The target is an unannotated protein from Streptomyces malaysiensis, possibly a single domain of it.

Target sequence: MARAAGVSIRSLQDGFKRYVGMSPTEYLRDVRLNRVREDLLSERALSTSIADIAFSWGFTHLGRFAKTYHDRFGELPSETLRR

Starting minibinder sequence: SQEEVYKEILELVKQLREAVENRDKKAVKELAEKIKEGIKDVKDIIARLLLLQDAEAVRDLDVSKEEDKNVALILVRSMIKEIKESIRKIRASQ

Structure prediction before any mutation:
Amino acid sequence: MARAAGVSIRSLQDGFKRYVGMSPTEYLRDVRLNRVREDLLSERALSTSIADIAFSWGFTHLGRFAKTYHDRFGELPSETLRR
Amino acid sequence: SQEEVYKEILELVKQLREAVENRDKKAVKELAEKIKEGIKDVKDIIARLLLLQDAEAVRDLDVSKEEDKNVALILVRSMIKEIKESIRKIRASQ
């Protein structure tokens, strides 16, 4: 889309970051993190593991996921699940 | 209809899963590109960007390597989940 309009991908990414407050990549990661958190807080968490929930939303490295989740929400995924 | 768009992409993603399972590097790249073309017809911008991100990631993996095959399978299953959730939402709104 950006290339068809003659605007560089980088210029659109910079505009996105300025308007949204984060890069497109960071935004999509935040979307995925929120979806994981929603699942952890739901009854669906009773029938699946933290690892499987993270995998189902496209996190491919569980150690990195747990750190990223903690950095975002101030608690580990296991702490969210225990609520 | 958006439901038909998602169904066509879902069929391609299922074929991609098979190509990953078979470690067919050429088929993986070809199917990932076909999926990217089909994604252009998805109107939900968040769904489109999530699917695009995963398709490009799978395209760039070397499924002859065990670790890359495992990562690709995770991403393909996530794409299937995203698509099925989108179809469910469309059907619930009808």

All structures here are computer models of the target with its binder, and every binding outcome is predicted from them rather than measured.

Can the D54S+I74L+L75K mutant out-bind the starting design?

Prediction: No, it falls short. Binder D54 forms a salt bridge with target R32, which the small, neutral serine only grazes. L74 still rests on target F55 and T60, but K75 gives up the leucine's packing on T60. Binder S78 also loses its hydrogen bonds to the target backbone, while binder R77 gains one. Lost charge pairing and lost packing are both plausible causes. The starting sequence remains the working design.

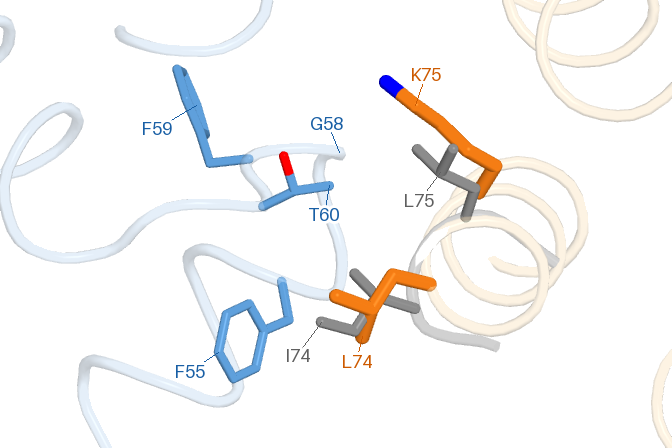
I74L and L75K beside target F55, G58, F59 and T60, with old side chains gray, new ones orange and target residues blue. Dashes in these pictures mark polar contacts in a single prediction; only those that persist from model to model count as bonds in the text.

What does R48M do to the interaction with the target?

Prediction: It tightens the interaction. Binder R48, in helix 3, has no lasting contact with the target. Methionine just brushes target L12, and binder L52 now packs against target I9. Removing a charge beside these nonpolar residues may let the surfaces settle together. R48M enters the working design.

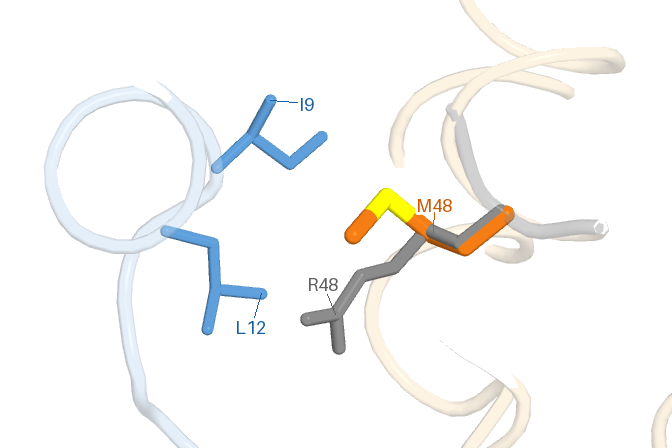
R48M near target I9 and L12, with the old binder laid onto the new pose.

Would K43T+D54E be a gain or a loss for binding?

Prediction: A large loss, with no reliable bound arrangement in the model. Binder K43 lies in a loop and only skims target A2, whereas D54 pairs with target R32. Glutamate keeps the charge but adds a carbon, so that pairing may depend on reach. An effect of threonine on the loop cannot be excluded.

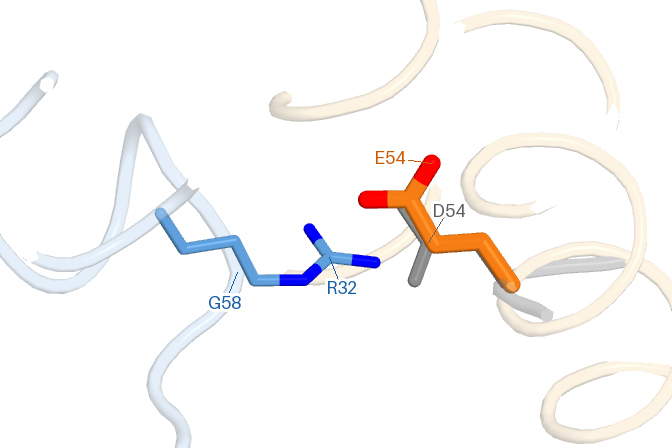
D54E near target R32 and G58, with the mutant laid onto the earlier design's pose.

Can the K81E mutant bind better than the working design?

Prediction: No, it falls far short and has no dependable placement on the target. Binder K81, in helix 4, forms a salt bridge with target D39, hydrogen-bonds to S56 and lies against S56 and W57. Glutamate would put a negative charge next to D39, probably turning attraction into repulsion.

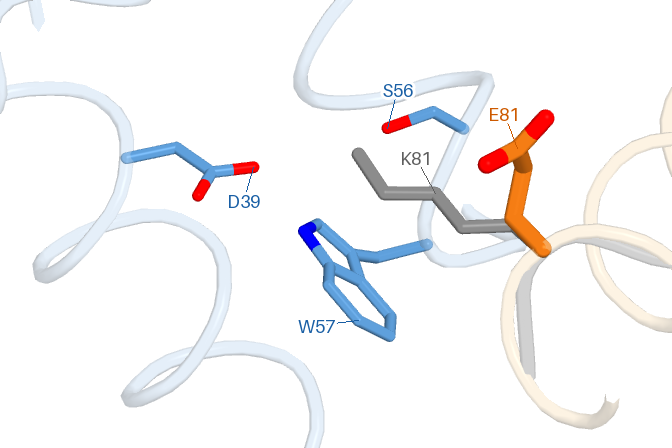
K81E near target D39, S56 and W57, with the mutant laid onto the earlier design's pose.

How does L49I+I74L affect the interaction?

Prediction: It loosens it greatly, leaving the binder's position uncertain. Binder L49 packs against target F16 and L28, and I74 against target F55 and T60. Both mutations keep size and hydrophobicity but move a branch in the side chain. Since L74 kept its contacts in an earlier mutant, suspicion leans toward I49, whose branch next to the backbone may fit poorly.

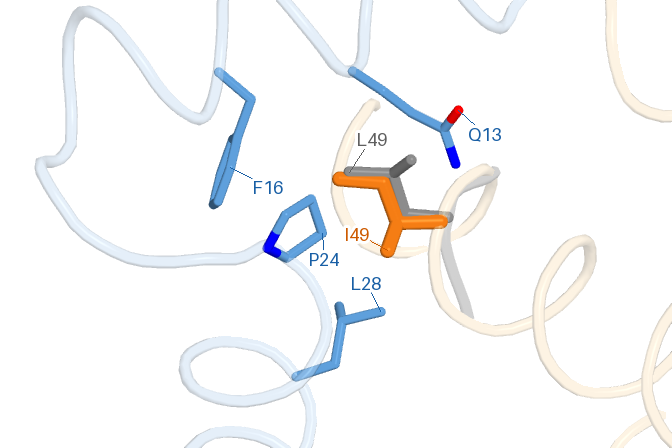
L49I near target F16, P24 and L28, with the mutant laid onto the earlier design's pose.

Is L75I+E82Q a gain or a loss for binding?

Prediction: A large loss, and the model finds no convincing complex. Binder L75 rests on target T60, and E82 forms a salt bridge with target R35. Glutamine has nearly the shape of glutamate but lacks its charge. That is a likely cost, though the reshaped side chain at 75 could contribute.

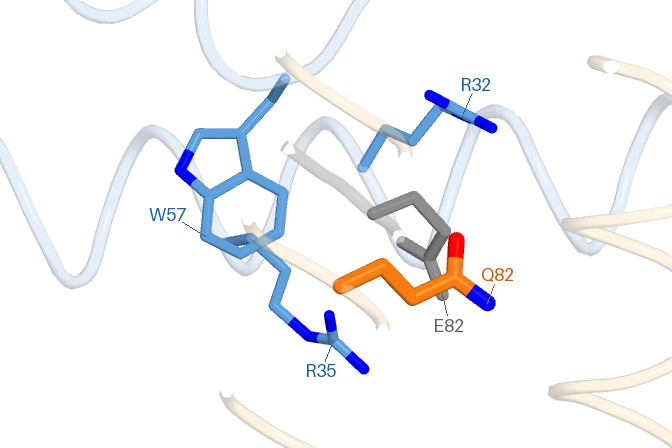
E82Q near target R32, R35 and W57.

Can the L50F+E85R mutant outdo the working design?

Prediction: Yes, it can. Binder F50 keeps the leucine's contacts with target L28 and R32, and its larger ring also reaches W57. Where E85 only brushed W57, R85 lies against target R35 despite their like charges. Binder R77 gains a salt bridge with target D52, while S78 loses its hydrogen bonds to the target backbone. Broader packing may explain the gain, but neither mutation can be credited alone. Both enter the working design.

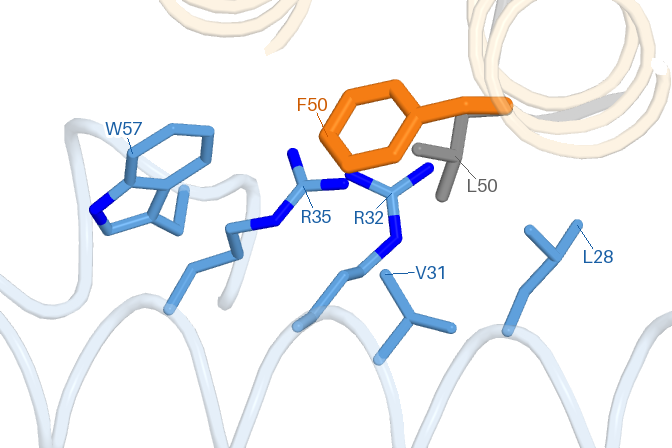
L50F among target L28, V31, R32, R35 and W57.

What does K36M do to the interaction?

Prediction: Nothing notable; the interaction holds. At this position in binder helix 2, neither lysine nor methionine keeps a steady contact with the target, so the new nonpolar surface apparently goes unused. The working design keeps K36.

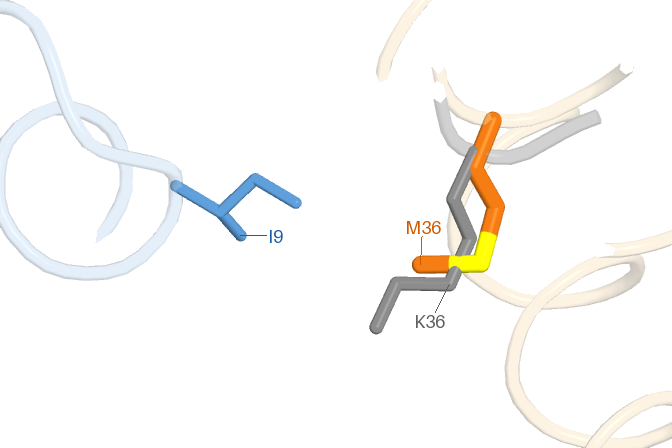
K36M near target I9.

Would K81Q be a gain or a loss for binding?

Prediction: Neither one. Binder Q81 loses the salt bridge with target D39 and the hydrogen bond to S56, but still packs on S56 and W57. Binder R77 adds contacts with target D52, which may compensate, though it also nears the positive target R44. Together with K81E, this suggests that avoiding negative charge here matters more than keeping the salt bridge. K81 stays.

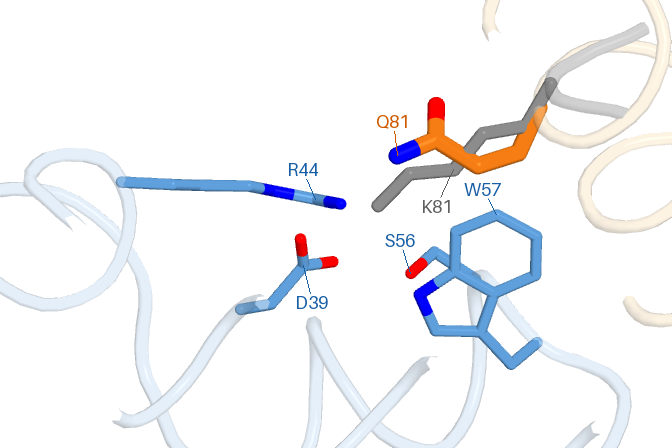
K81Q near target D39, R44, S56 and W57.

Can the E82V mutant out-bind the working design?

Prediction: No, it falls far short. The salt bridge from binder E82 to target R35 disappears, and the short valine only grazes W57. Binder I46, I74 and R77 also lose some packing, although F50 picks up target V31. This single mutation points to a need for the acid at 82, consistent with the earlier loss involving E82Q.

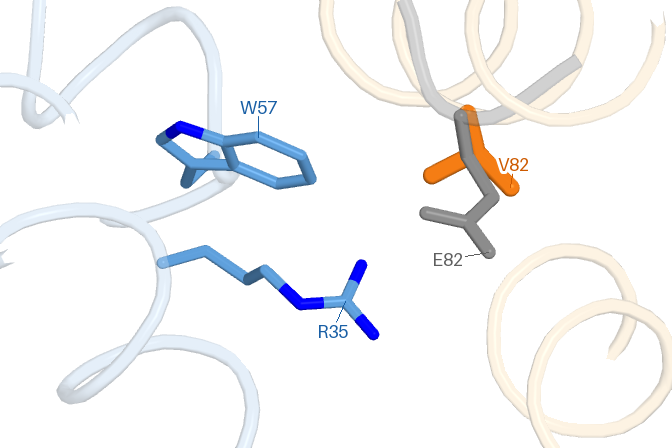
E82V near target R35 and W57.

What does K34Q+F50L+S93A do to the interaction?

Prediction: Nothing notable; it holds. Binder positions 34 and 93 stay clear of the target. L50 keeps target L28 and R32 but no longer reaches W57, which binder R85 now contacts. Packing on target I9 thins, while binder R77 adds contacts with target D52. The ring at 50 thus seems dispensable in this setting, but the working design is unchanged.

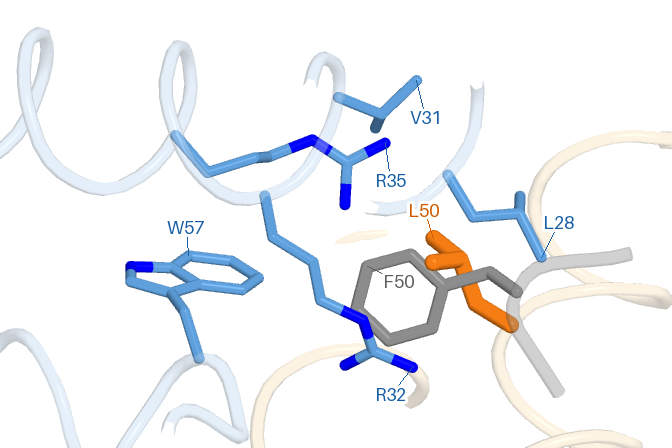
F50L among target L28, V31, R32, R35 and W57.

Would M48I+V71I+R85V be a gain or a loss for binding?

Prediction: A large loss. Binder I48 brushes target L12 as methionine did, and I71 still packs on target T60. The clearest change is at 85, where valine loses the arginine's packing on target R35 and only skims W57. Binder K40 and I46 also lose packing. The shorter side chain at 85 is a suspect, but all the new residues branch next to the backbone, which may also unsettle the helices.

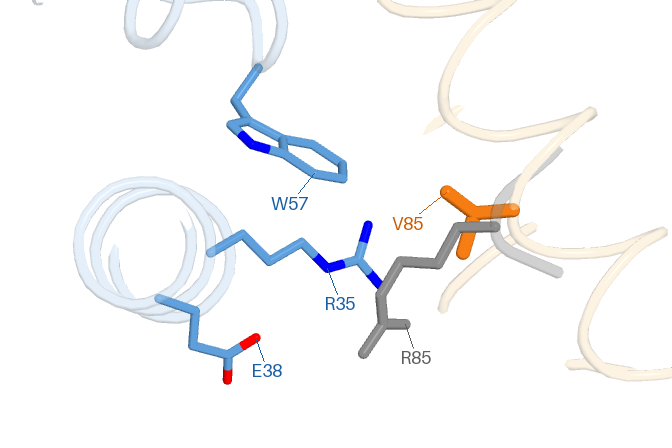
R85V near target R35, E38 and W57.

Can the S78A+R85A mutant bind better than the working design?

Prediction: No, it falls far short. In the working design, binder S78 hydrogen-bonds to target R32 and packs on W57. Alanine lacks the hydroxyl and only brushes target S56 and G58, while A85 no longer reaches the target. Binder F50 shifts from W57 toward V31 and R35, and the salt bridge from binder R77 to target D52 breaks. Either truncation could be responsible.

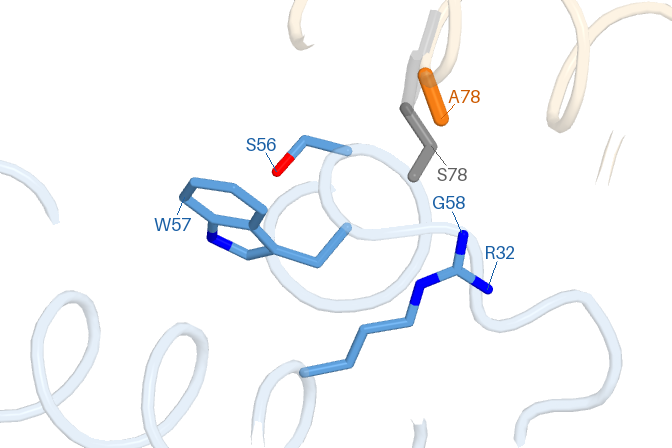
S78A near target R32, S56, W57 and G58.

How does K36Y+L49V+R85H affect the interaction?

Prediction: It loosens it greatly, and no trustworthy complex emerges. Binder K36 has no steady contact to lose, but L49 packs on target F16 and L28, and R85 on target R35. Valine and histidine are both shorter than the residues they replace. The result echoes earlier losses involving 49 and 85 without separating them, or clearing the bulky tyrosine.

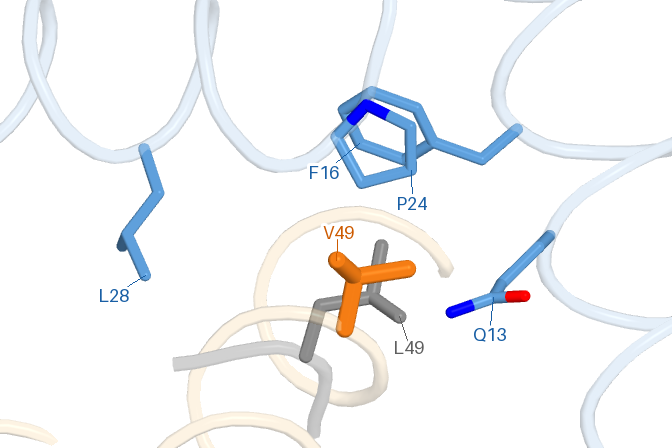
L49V near target Q13, F16, P24 and L28.

Is K40G+I46T+V71T a gain or a loss for binding?

Prediction: A gain. Binder T46 keeps the isoleucine's packing on target Y27 and V31 and adds a hydrogen bond to Y27. G40 gives up the lysine's contact with target I9, and T71 only grazes target T60. Meanwhile, binder L52 gains packing on target V7 and S8, and binder Q53 on I9. The new hydroxyl and the closer fit around I9 may both help, though their shares are unknown. All three mutations enter the working design.

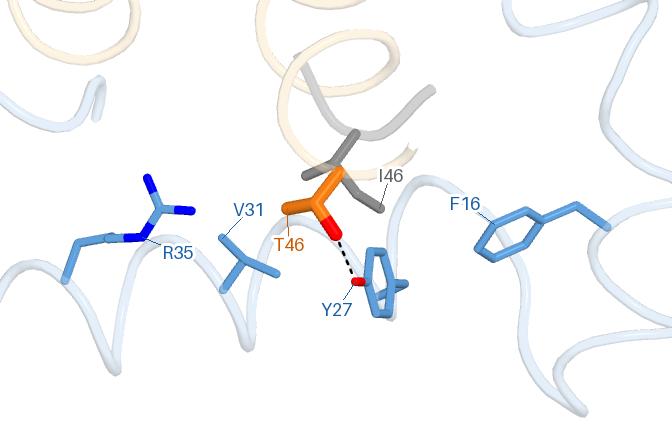
I46T near target F16, Y27, V31 and R35.

Can the G40A mutant out-bind the working design?

Prediction: No, it ties. Binder G40 has no steady target contact, while the alanine's methyl group packs on target R3. Binder S78 gains a hydrogen bond to the backbone of target G58, but binder L52 loses target V7. These small changes appear to cancel, and G40 stays.

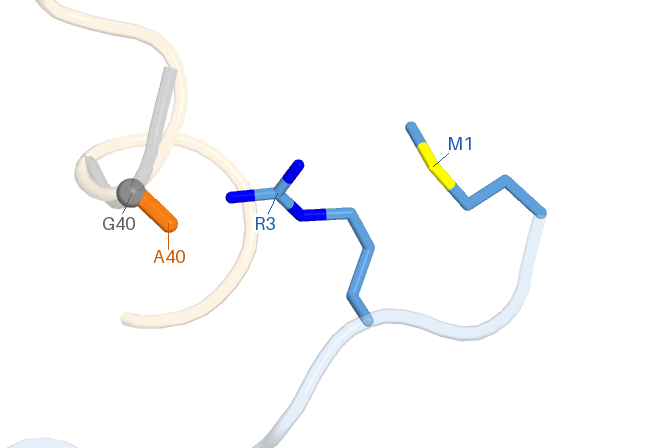
G40A near target M1 and R3.

What does F50M+L52E+E56D do to the interaction?

Prediction: It loosens the interaction. Binder M50 still packs on target R32 and W57, so the larger changes lie elsewhere. Binder L52 covers target V7, S8 and I9, whereas the charged E52 only brushes I9. Binder E56 packs on S8 and I9 and hydrogen-bonds to the I9 backbone, but the shorter aspartate loses all of this. Uncovering this patch is the likeliest cause.

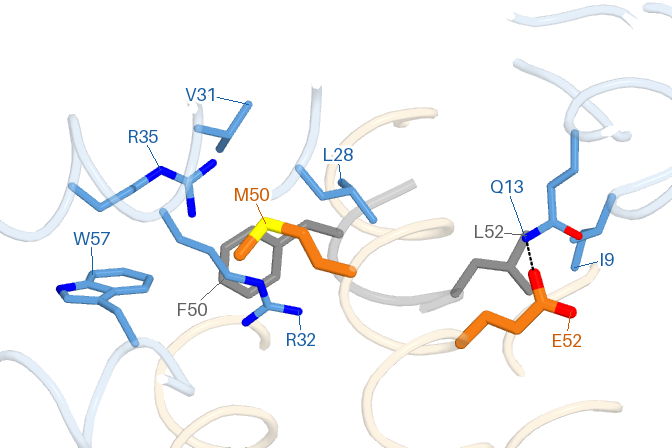
F50M and L52E near target I9, L28, R32 and W57.

Would T46F+Q53L+E82F be a gain or a loss for binding?

Prediction: A large loss, with no credible docking in the model. Binder T46 hydrogen-bonds to target Y27, Q53 hydrogen-bonds to target R32, and E82 pairs with target R35. None of the nonpolar replacements can make these bonds, and the rings may crowd the interface. Given E82V, removing the acid could be enough, so this says little about 46 or 53 individually.

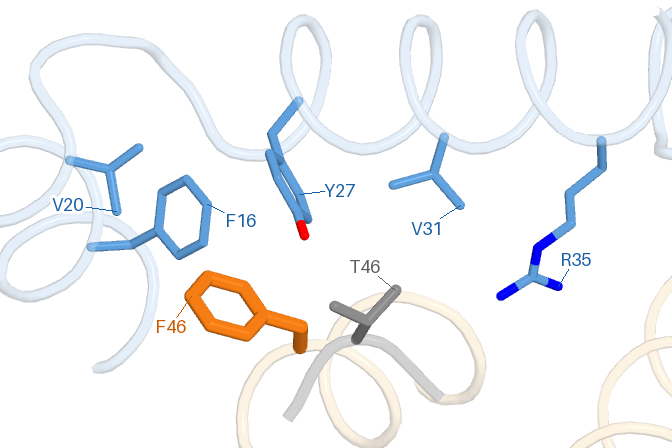
T46F near target F16, Y27 and V31, with V20 and R35 also drawn.

Can the F50E mutant outdo the working design?

Prediction: No, it falls far short. Binder E50 forms salt bridges with target R32 and R35 and touches L28, but gives up the ring's packing on R32 and W57. Binder L52 and Q53 also lose packing along target V7, S8 and I9. Since leucine serves at 50 without reaching W57, the likely problem is burying a charge at a site suited to nonpolar side chains, a cost the salt bridges do not repay.

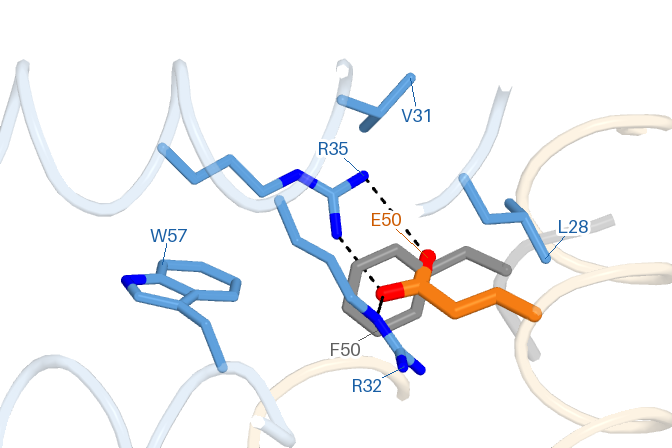
F50E among target L28, V31, R32, R35 and W57.

The best design overall carries K40G+I46T+R48M+L50F+V71T+E85R. It is predicted to bind far better than the start, and its interface is modelled with confidence.

Final sequence: SQEEVYKEILELVKQLREAVENRDKKAVKELAEKIKEGIGDVKDITAMLFLLQDAEAVRDLDVSKEEDKNTALILVRSMIKEIKRSIRKIRASQ

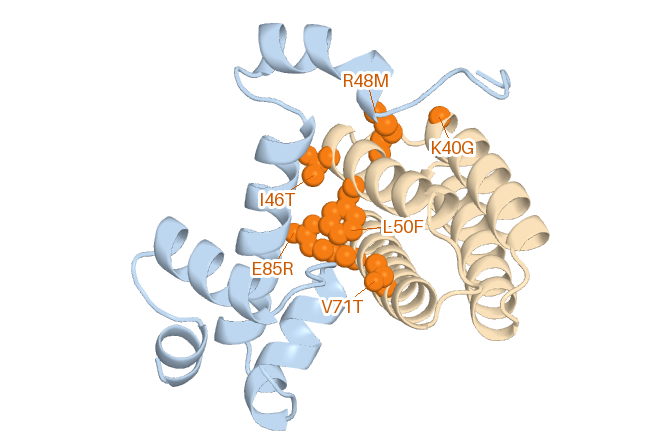
The whole final complex, with the target pale blue, the binder pale orange and the side chains that differ from the start as orange spheres.

The predictions favor a binder that grips this target mainly through helices 3 and 4. On helix 3, they favor leucine at 49 against target F16 and L28, and phenylalanine or leucine at 50 against target R32. Uncharged methionine is preferred to arginine at 48. Binder L52, Q53 and E56 cover the patch around target I9, and T46 offers Y27 both packing and a hydrogen bond, although these residues were changed only in combination.

The target's arginines favor well-placed polar partners: binder D54, Q53 and S78 for R32 and, most clearly, E82 for R35. Elsewhere on helix 4, I74 rests on target F55 and T60, and R77 engages target D52 and S56. Position 81 suits a long side chain, lysine or glutamine, against target S56 and W57. Arginine at 85 packs on target R35 and W57 and, in the final model, forms a salt bridge with target E38.

The predictions argue most directly against an acid at 50 or 81 and against losing the acid at 82. Less certainly, they disfavor isoleucine or valine at 49, shorter side chains at 56 or 85, a charge at 52, and replacing D54 or S78.